User: An isoleucine sits in a hydrophobic patch edged with lysines on the flagellar FliJ protein from Mahella. How does this minibinder meet it?

Target: MKRFSFRLQSVLNYRGQLEKDLEDRLALKNKELLEQRDKVDILKRYNDWACDELESNLQVGCDANTARTYGDYIKRLGMDIKDQQRRLAELQYEADNIRAQLIKAAQDEKILSTLRDKYWQTYVREFYHEEEKVIDSVLSHKYFEEKENA

Starting binder: MDEEDSILVRLILAFLDSNFDDLGDVLEEFPKQWENMTDDELEDLLEFLEVMEEVYKESDNKEDAEPLEKLVKQFKKLLKKRKKEKKK

The predicted pose of the binder on its target:
């Protein structure tokens, strides 16, 4: 009896490897997303603080240089926030593409592994059936030998 | 040996790589490939299509399984017709 062989094993292996590669790429991209979100959040906190400080100073009365310093800082923070938000959107788009490819690769692997499992079950049943045929043949031969010798 | 050269393997890869728009194109080419496949290869293809349908039915894409179900039914009819013609 031949050993079990799955005709599509190389395709299954490649789809499984692709799935692992995409999982690793997605994990790295998700880490980049978290770091980028933290950058945006930090800049927003500084912006909120700077706006609150400017408002407080204006209510009490401050010199023009102090007001200009806060205003220039707030303007720079606004530009930085927009730049970092644009980068965040780019990272999200990349992550979404990787996730779509991962879902497809996982589905393909599931189809092929399910097919292999069905062929394995058939092989196992045929293996035991062939074993029963050999046993029955041996028993039948012994029965005829016993009759002739009797 | 390069298993990707067999007609069975190429058809299975085409079904795996297709979406539902492309599935119609695969279905149109199926009768041309039928004559070049053995009965064992056709039975293997049927088993693959049935598994593919099962996986799609269990996924969030249940609506995507209906074209596959129709294809499986059509394929079973074609196998029966081919077996009757070979008895002659």
């Amino acid at each position: 009896m031949k050993r079990f062989s799955f005709r599509l094993q190389s395709v299954l292996n490649y789809r499984g490897q692709l799935e692992k590669d995409l999982e690793d790429r997605l994990a790295l991209k998700n880490k980049e997303l978290l770091e980028q979100r933290d950058k945006v959040d930090i800049l927003k906190r500084y912006n909120d603080w700077a706006c609150d400080e400017l408002e407080s100073n204006l209510q009490v009365g401050c010199d023009a240089n102090t007001a200009r310093t806060y205003g220039d800082y707030i303007k720079r923070l606004g530009m930085d926030i927009k730049d970092q938000q644009r980068r965040l959107a780019e990272l999200q788009y990349e992550a979404d593409n990787i996730r779509a490819q991962l879902i497809k690769a996982a589905q393909d692997e599931k189809i092929l592994s399910t097919l292999r499992d069905k062929y394995w079950q058939t092989y196992v049943r045929e293996f035991y059936h062939e074993e029963e045929k050999v046993i029955d043949s041996v028993l039948s031969h012994k029965y005829f030998e016993e009759k002739e010798n009797a | 040996m390069d298993e990707e050269d067999s007609i069975l393997v190429r058809l299975i890869l085409a079904f795996l790589d297709s979406n539902f728009d492309d599935l119609g194109d695969v279905l149109e080419e199926f009768p041309k490939q039928w004559e070049n496949m053995t009965d064992d290869e056709l039975e293997d293809l049927l088993e693959f299509l049935e598994v593919m349908e099962e996986v799609y039915k269990e996924s969030d894409n249940k609506e995507d399984a209906e074209p596959l179900e129709k294809l499986v039914k059509q394929f079973k009819k074609l196998l029966k017709k081919r077996k009757k013609e070979k008895k002659k």

Reply: That is target I111, covered by F48, V51, M52 and V55 from the binder's helix 4. The binder's helix 1 lies against target R7, L8, V11 and R15. All structures and binding outcomes here are model predictions, with no assay behind them.

User: Each trial edits the incumbent, the best design so far. What does E41L+M52I do in helix 4?

Reply: It ranks far lower than the start. Position 41 goes from grazing target R7 to having no steady contact, while I52 still packs on target I111. Binder D5 gains a salt bridge to R7, but D44 loses its hydrogen bond to target Y119. Either edit could be responsible.

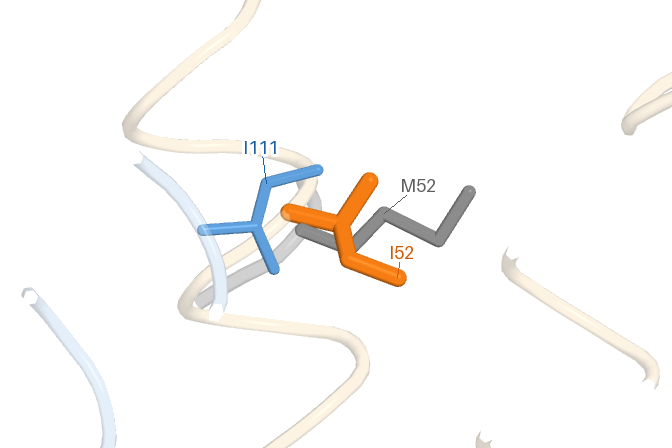
M52I beside target I111, with the old side chain gray, the new one orange and target residues blue. Only one of the repeated predictions is pictured each time, with dashes for its possible hydrogen bonds; the text follows the consensus of the predictions, so the two can differ.

User: And M52L alone?

Reply: The calculation disfavors it. Leucine also packs on target I111, so the contacts don't explain the drop. Perhaps flexible, unbranched methionine fits here better than either branched replacement.

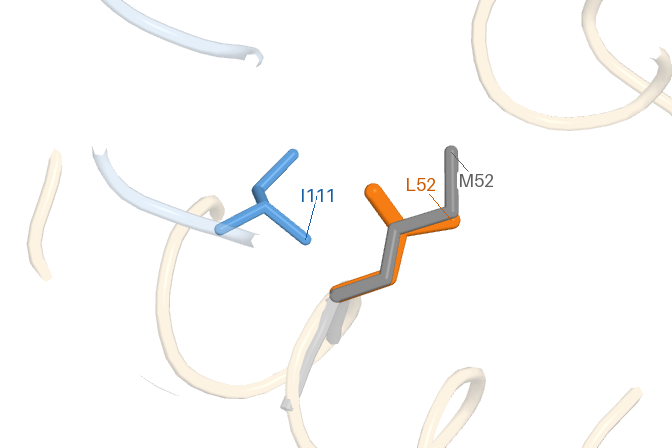
M52L beside target I111.

User: What about E3D, in the binder's opening loop?

Reply: It ranks about level. Either acid only brushes target R7, so shortening it probably changes little.

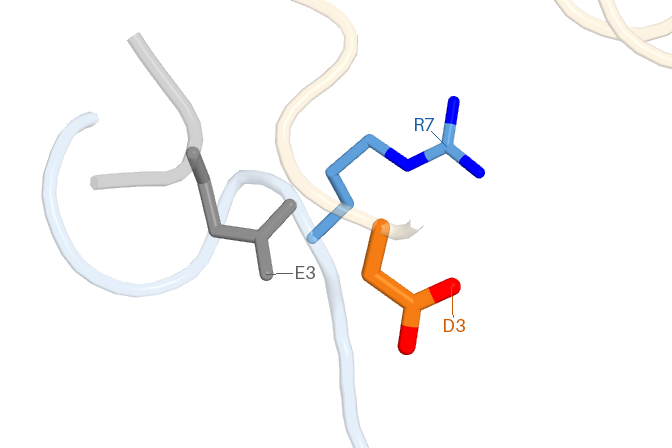
E3D near target R7, with the old binder laid onto the new pose.

User: L8I, in the binder's helix 1?

Reply: Binding is about as likely, by the model. Isoleucine packs on target R7 as leucine does, and the starting design remains the incumbent.

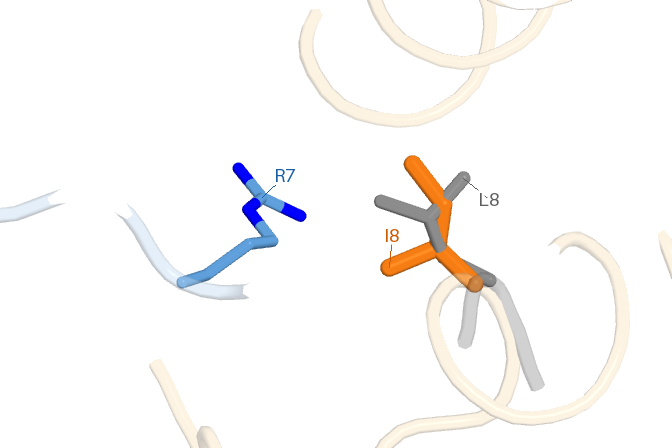
L8I beside target R7.

User: How does L16V+V51T fare?

Reply: The rank hardly moves. V16 keeps the backbone hydrogen bond to target K104 and the packing on D108, trading L112 for R15. T51, close to valine in shape, still packs on target I111, T114 and L115, and now hydrogen-bonds to K118. A small polar group seems tolerable there, at least in this pairing.

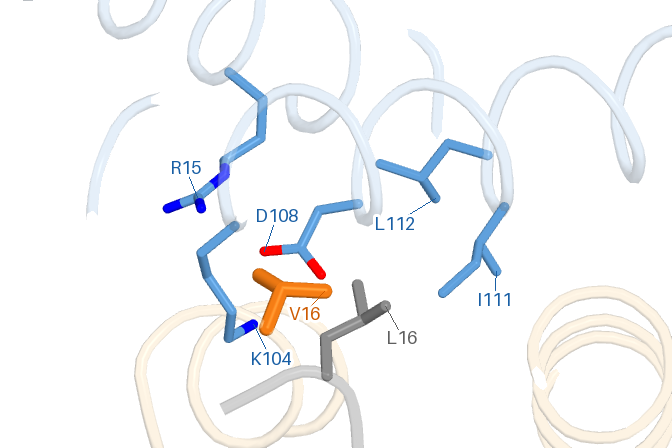
L16V among target R15, K104, D108 and L112.

User: Y56I+S59R, toward the end of helix 4?

Reply: This is expected neither to help nor to hurt. I56 mostly gives up the tyrosine's packing on target Q107, while the longer R59 takes it up, so the edits may offset each other.

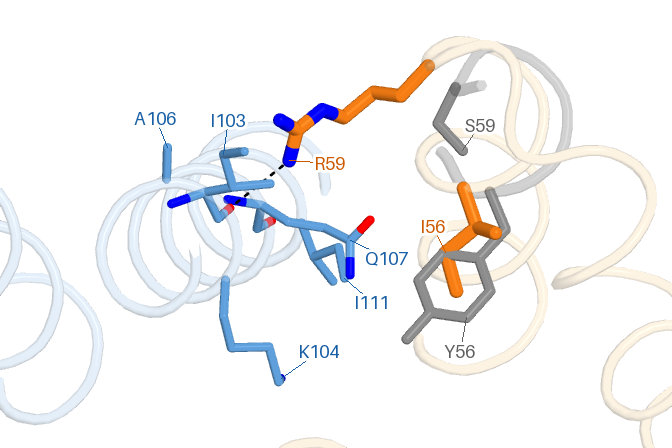
Y56I and S59R near target Q107 and I111.

User: What happens with V51E+Y56A?

Reply: It is far less likely to bind, by the model, which cannot place the binder with confidence. In the incumbent, V51 rests on target I111, T114, L115 and K118, and Y56 on Q107. Putting a charge in that largely nonpolar pocket may be costly, but the tyrosine ring disappears too.

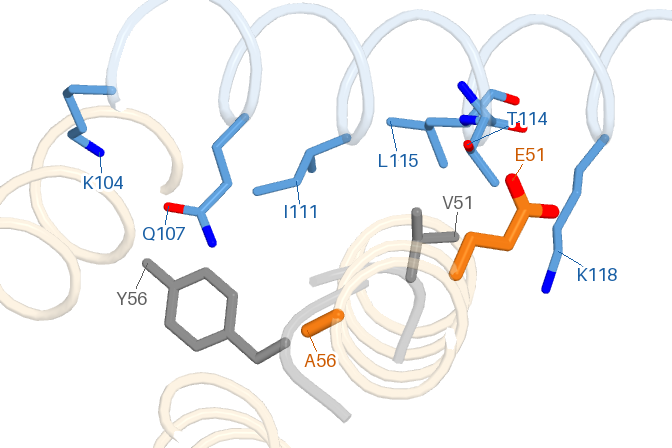
V51E and Y56A near target Q107, I111 and L115, with the variant laid onto the earlier design's pose.

User: And E41D?

Reply: It ranks higher and becomes the incumbent. Glutamate only grazes target R7, whereas aspartate forms a salt bridge with it. The charge is unchanged, so the shorter side chain probably positions it better against the arginine.

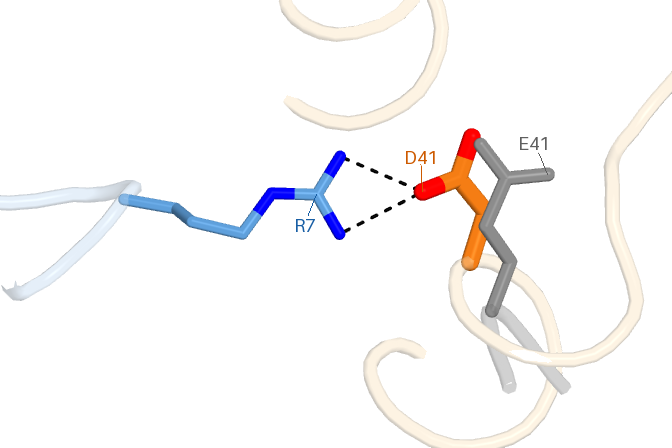
E41D beside target R7.

User: With D41 carried forward, what does E47S+S59V do?

Reply: The calculation shows no real preference. S47 keeps packing on target Y119 but loses L115 and the salt bridge to K118. V59, like serine, hardly reaches target Q107, and binder Y56 loses its contact there. The bridge from E47 appears dispensable in this combination.

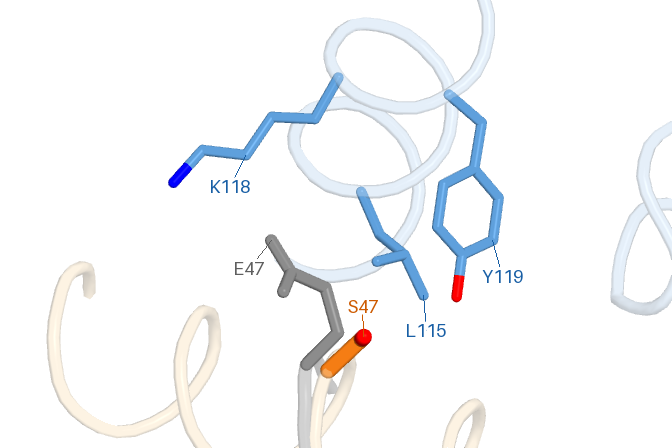
E47S near target L115, K118 and Y119.

User: V55M?

Reply: It ranks alongside the incumbent. Methionine packs on target K110 and I111 as valine does, while binder E47 and F48 slip off L115, and Y56 off Q107. The longer chain seems to fit without adding anything.

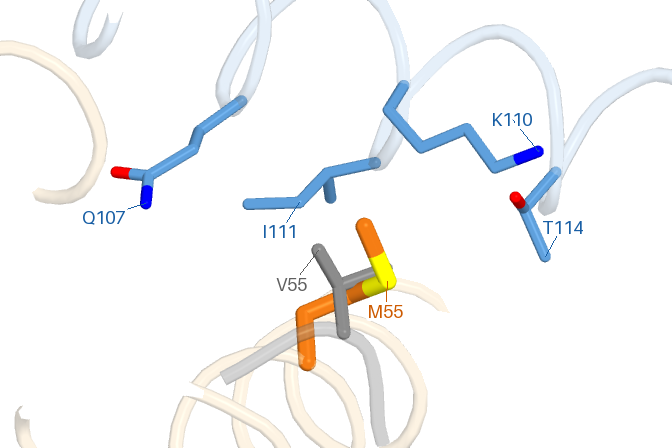
V55M beside target K110 and I111.

User: What about L16I?

Reply: This edit is expected to hurt. Position 16 retains target K104 and D108 but trades R15 for L112, and binder E47 loses its bridge to K118. Neither change explains much: earlier variants tolerate losing that bridge, or placing similarly branched valine here.

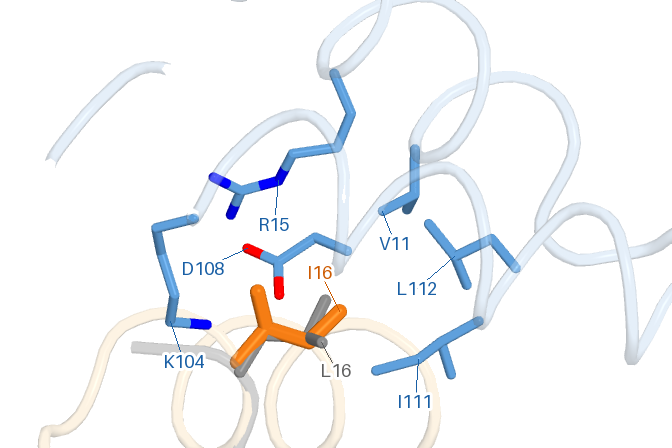
L16I among target R15, K104, D108 and L112.

User: L8Q+D17S, both in the binder's helix 1?

Reply: The pair is strongly disfavored by the calculation. Position 8 only skims target R7, before and after. S17 removes a like charge near target D108 but gives up the salt bridge to R15. Binder D44 also loses its bonds to target R7 and Y119. The lost charge pairing is a plausible cause, though neither edit is tested alone.

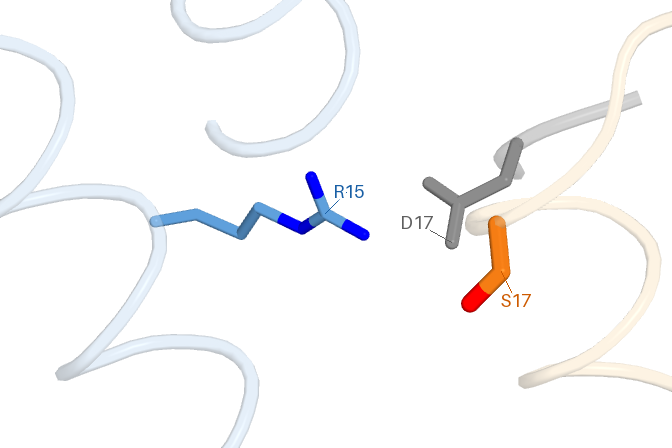
D17S beside target R15.

User: And F48L, in helix 4?

Reply: It ranks lower. Phenylalanine spans target I111, L112 and L115, while leucine reaches only L115. Binder L16 picks up contact with I111, but that apparently cannot replace the ring's broad cover of the hydrophobic patch.

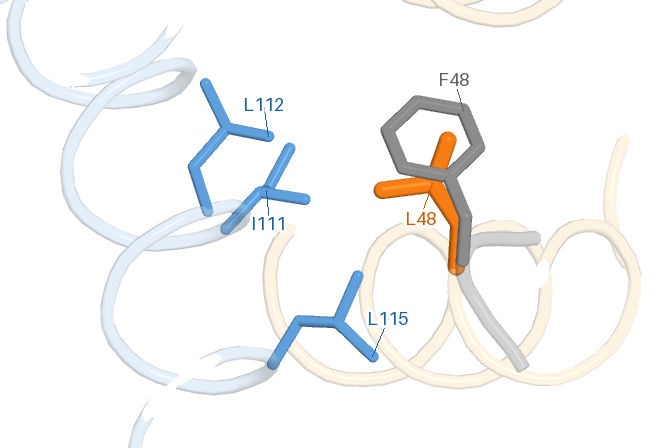
F48L against target I111, L112 and L115.

User: V9L, in helix 1?

Reply: The predicted outcome is essentially unchanged. Both side chains make only glancing contact with target L8 and V11, so the extra carbon finds little to do.

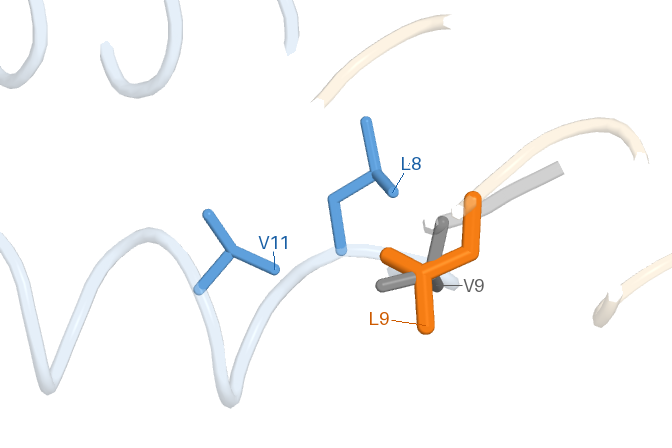
V9L near target L8 and V11.

User: How about D5Y+V51E?

Reply: It ranks much lower. In the opening loop, Y5 packs on target R7 in place of a salt bridge. E51 bridges to target K118, which binder E47 no longer does, and abandons valine's packing on I111, T114 and L115. Both variants carrying V51E fall sharply, suggesting that a charge pair cannot replace this packing, though each includes another edit.

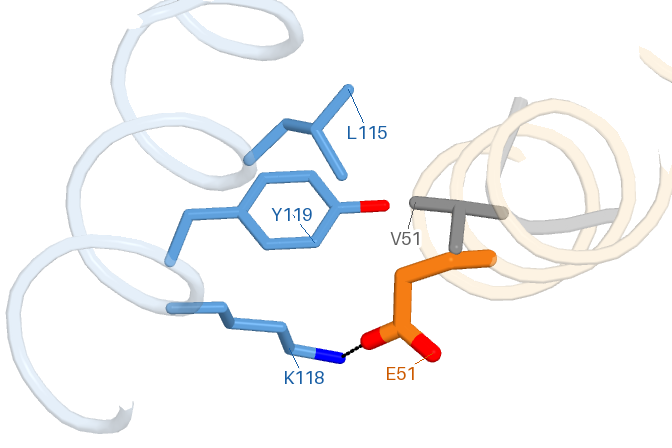
V51E near target L115, K118 and Y119, with the old binder laid onto the new pose.

User: D17E+V51P?

Reply: Binding is much less likely, by the model, and no reliable pose emerges to show what becomes of D17's bridge to target R15 or V51's packing. E17 keeps the charge, whereas proline lacks the backbone NH that a helix needs and may distort helix 4. That makes proline the likelier cause, without isolating it.

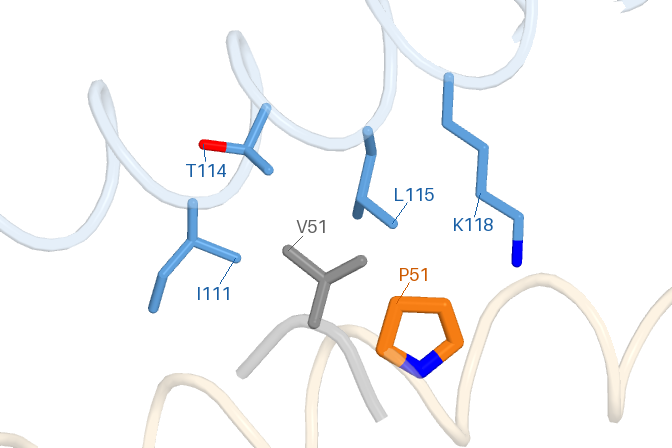
V51P near target I111, T114, L115 and K118.

User: What does D5N+V55S do?

Reply: It ranks about even, so the E41D design stays the incumbent. N5 loses the salt bridge to target R7, which therefore looks expendable. S55 leaves target K110 but stays on I111 and hydrogen-bonds to Q107, suggesting that this edge of the patch accepts a polar side chain.

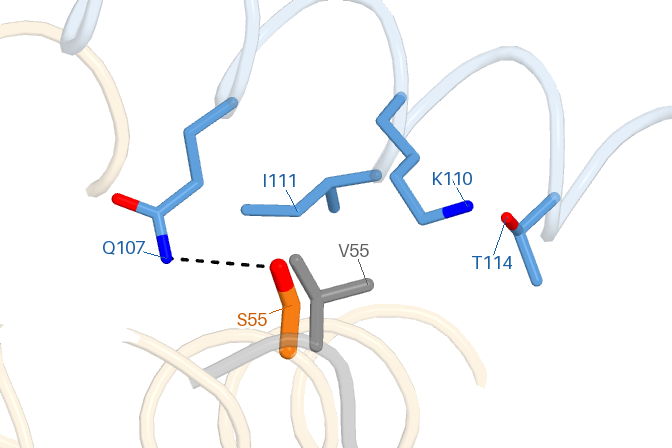
V55S near target Q107, K110 and I111.

User: And L13H+D60G?

Reply: The calculation favors it, and it becomes the incumbent. In helix 1, L13 packs only on target V11. H13 keeps that contact, adds Y14 and hydrogen-bonds to R15, as suits a ring that can both pack and bond. Binder L8, V9 and I12 gain packing on target L8 or V11, while helix 4 sheds some on L115 and K110. Loop position 60 has no steady target contact either way. Histidine probably drives the gain, but glycine could contribute through the loop's shape.

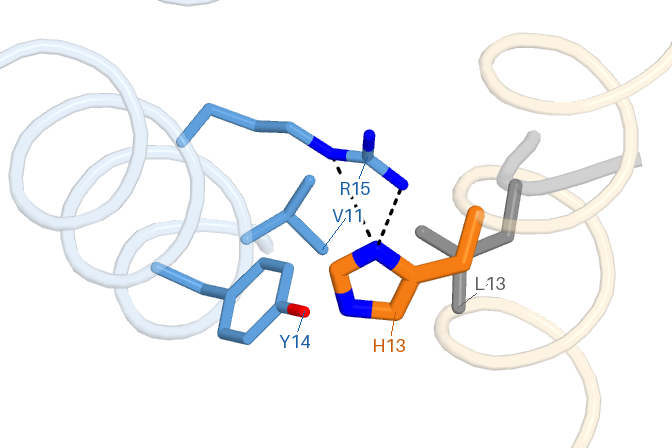
L13H among target V11, Y14 and R15.

User: Which design is best overall?

Reply: The one carrying L13H+E41D+D60G. It ranks far higher than the start, and its interface is predicted with confidence.

Final binder: MDEEDSILVRLIHAFLDSNFDDLGDVLEEFPKQWENMTDDDLEDLLEFLEVMEEVYKESGNKEDAEPLEKLVKQFKKLLKKRKKEKKK

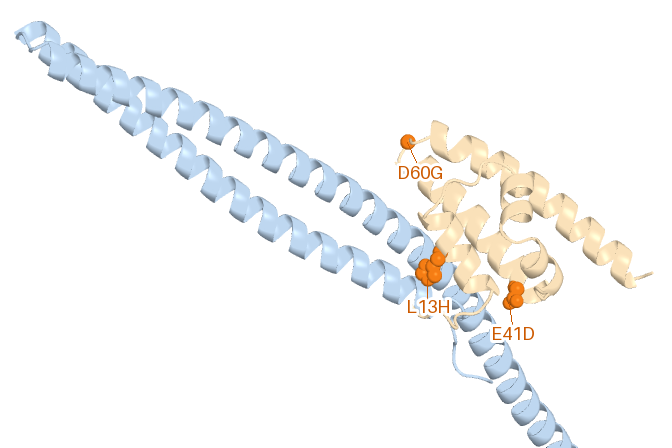
The final complex, with the target pale blue, the binder pale orange and side chains that differ from the start as orange spheres.

User: What does this target want from a binder?

Reply: The predictions favor a hydrophobic center over target I111, L112 and L115: an aromatic ring at binder position 48, methionine at 52, and a compact, uncharged residue such as valine at 51. Around it, they favor acids facing the target's arginines, with D41 and D44 at R7 and D17 at R15, although only D41 is tested alone. They also favor histidine at 13, against target V11, Y14 and R15, in combination with G60, and leucine over isoleucine at 16. Binder positions 3, 9, 47, 55 and 59 look more forgiving.

The calculation disfavors leucine at 48 or 52. On the weaker evidence of paired edits, it also argues against glutamate or proline at 51 and against removing the acid at 17 or 41.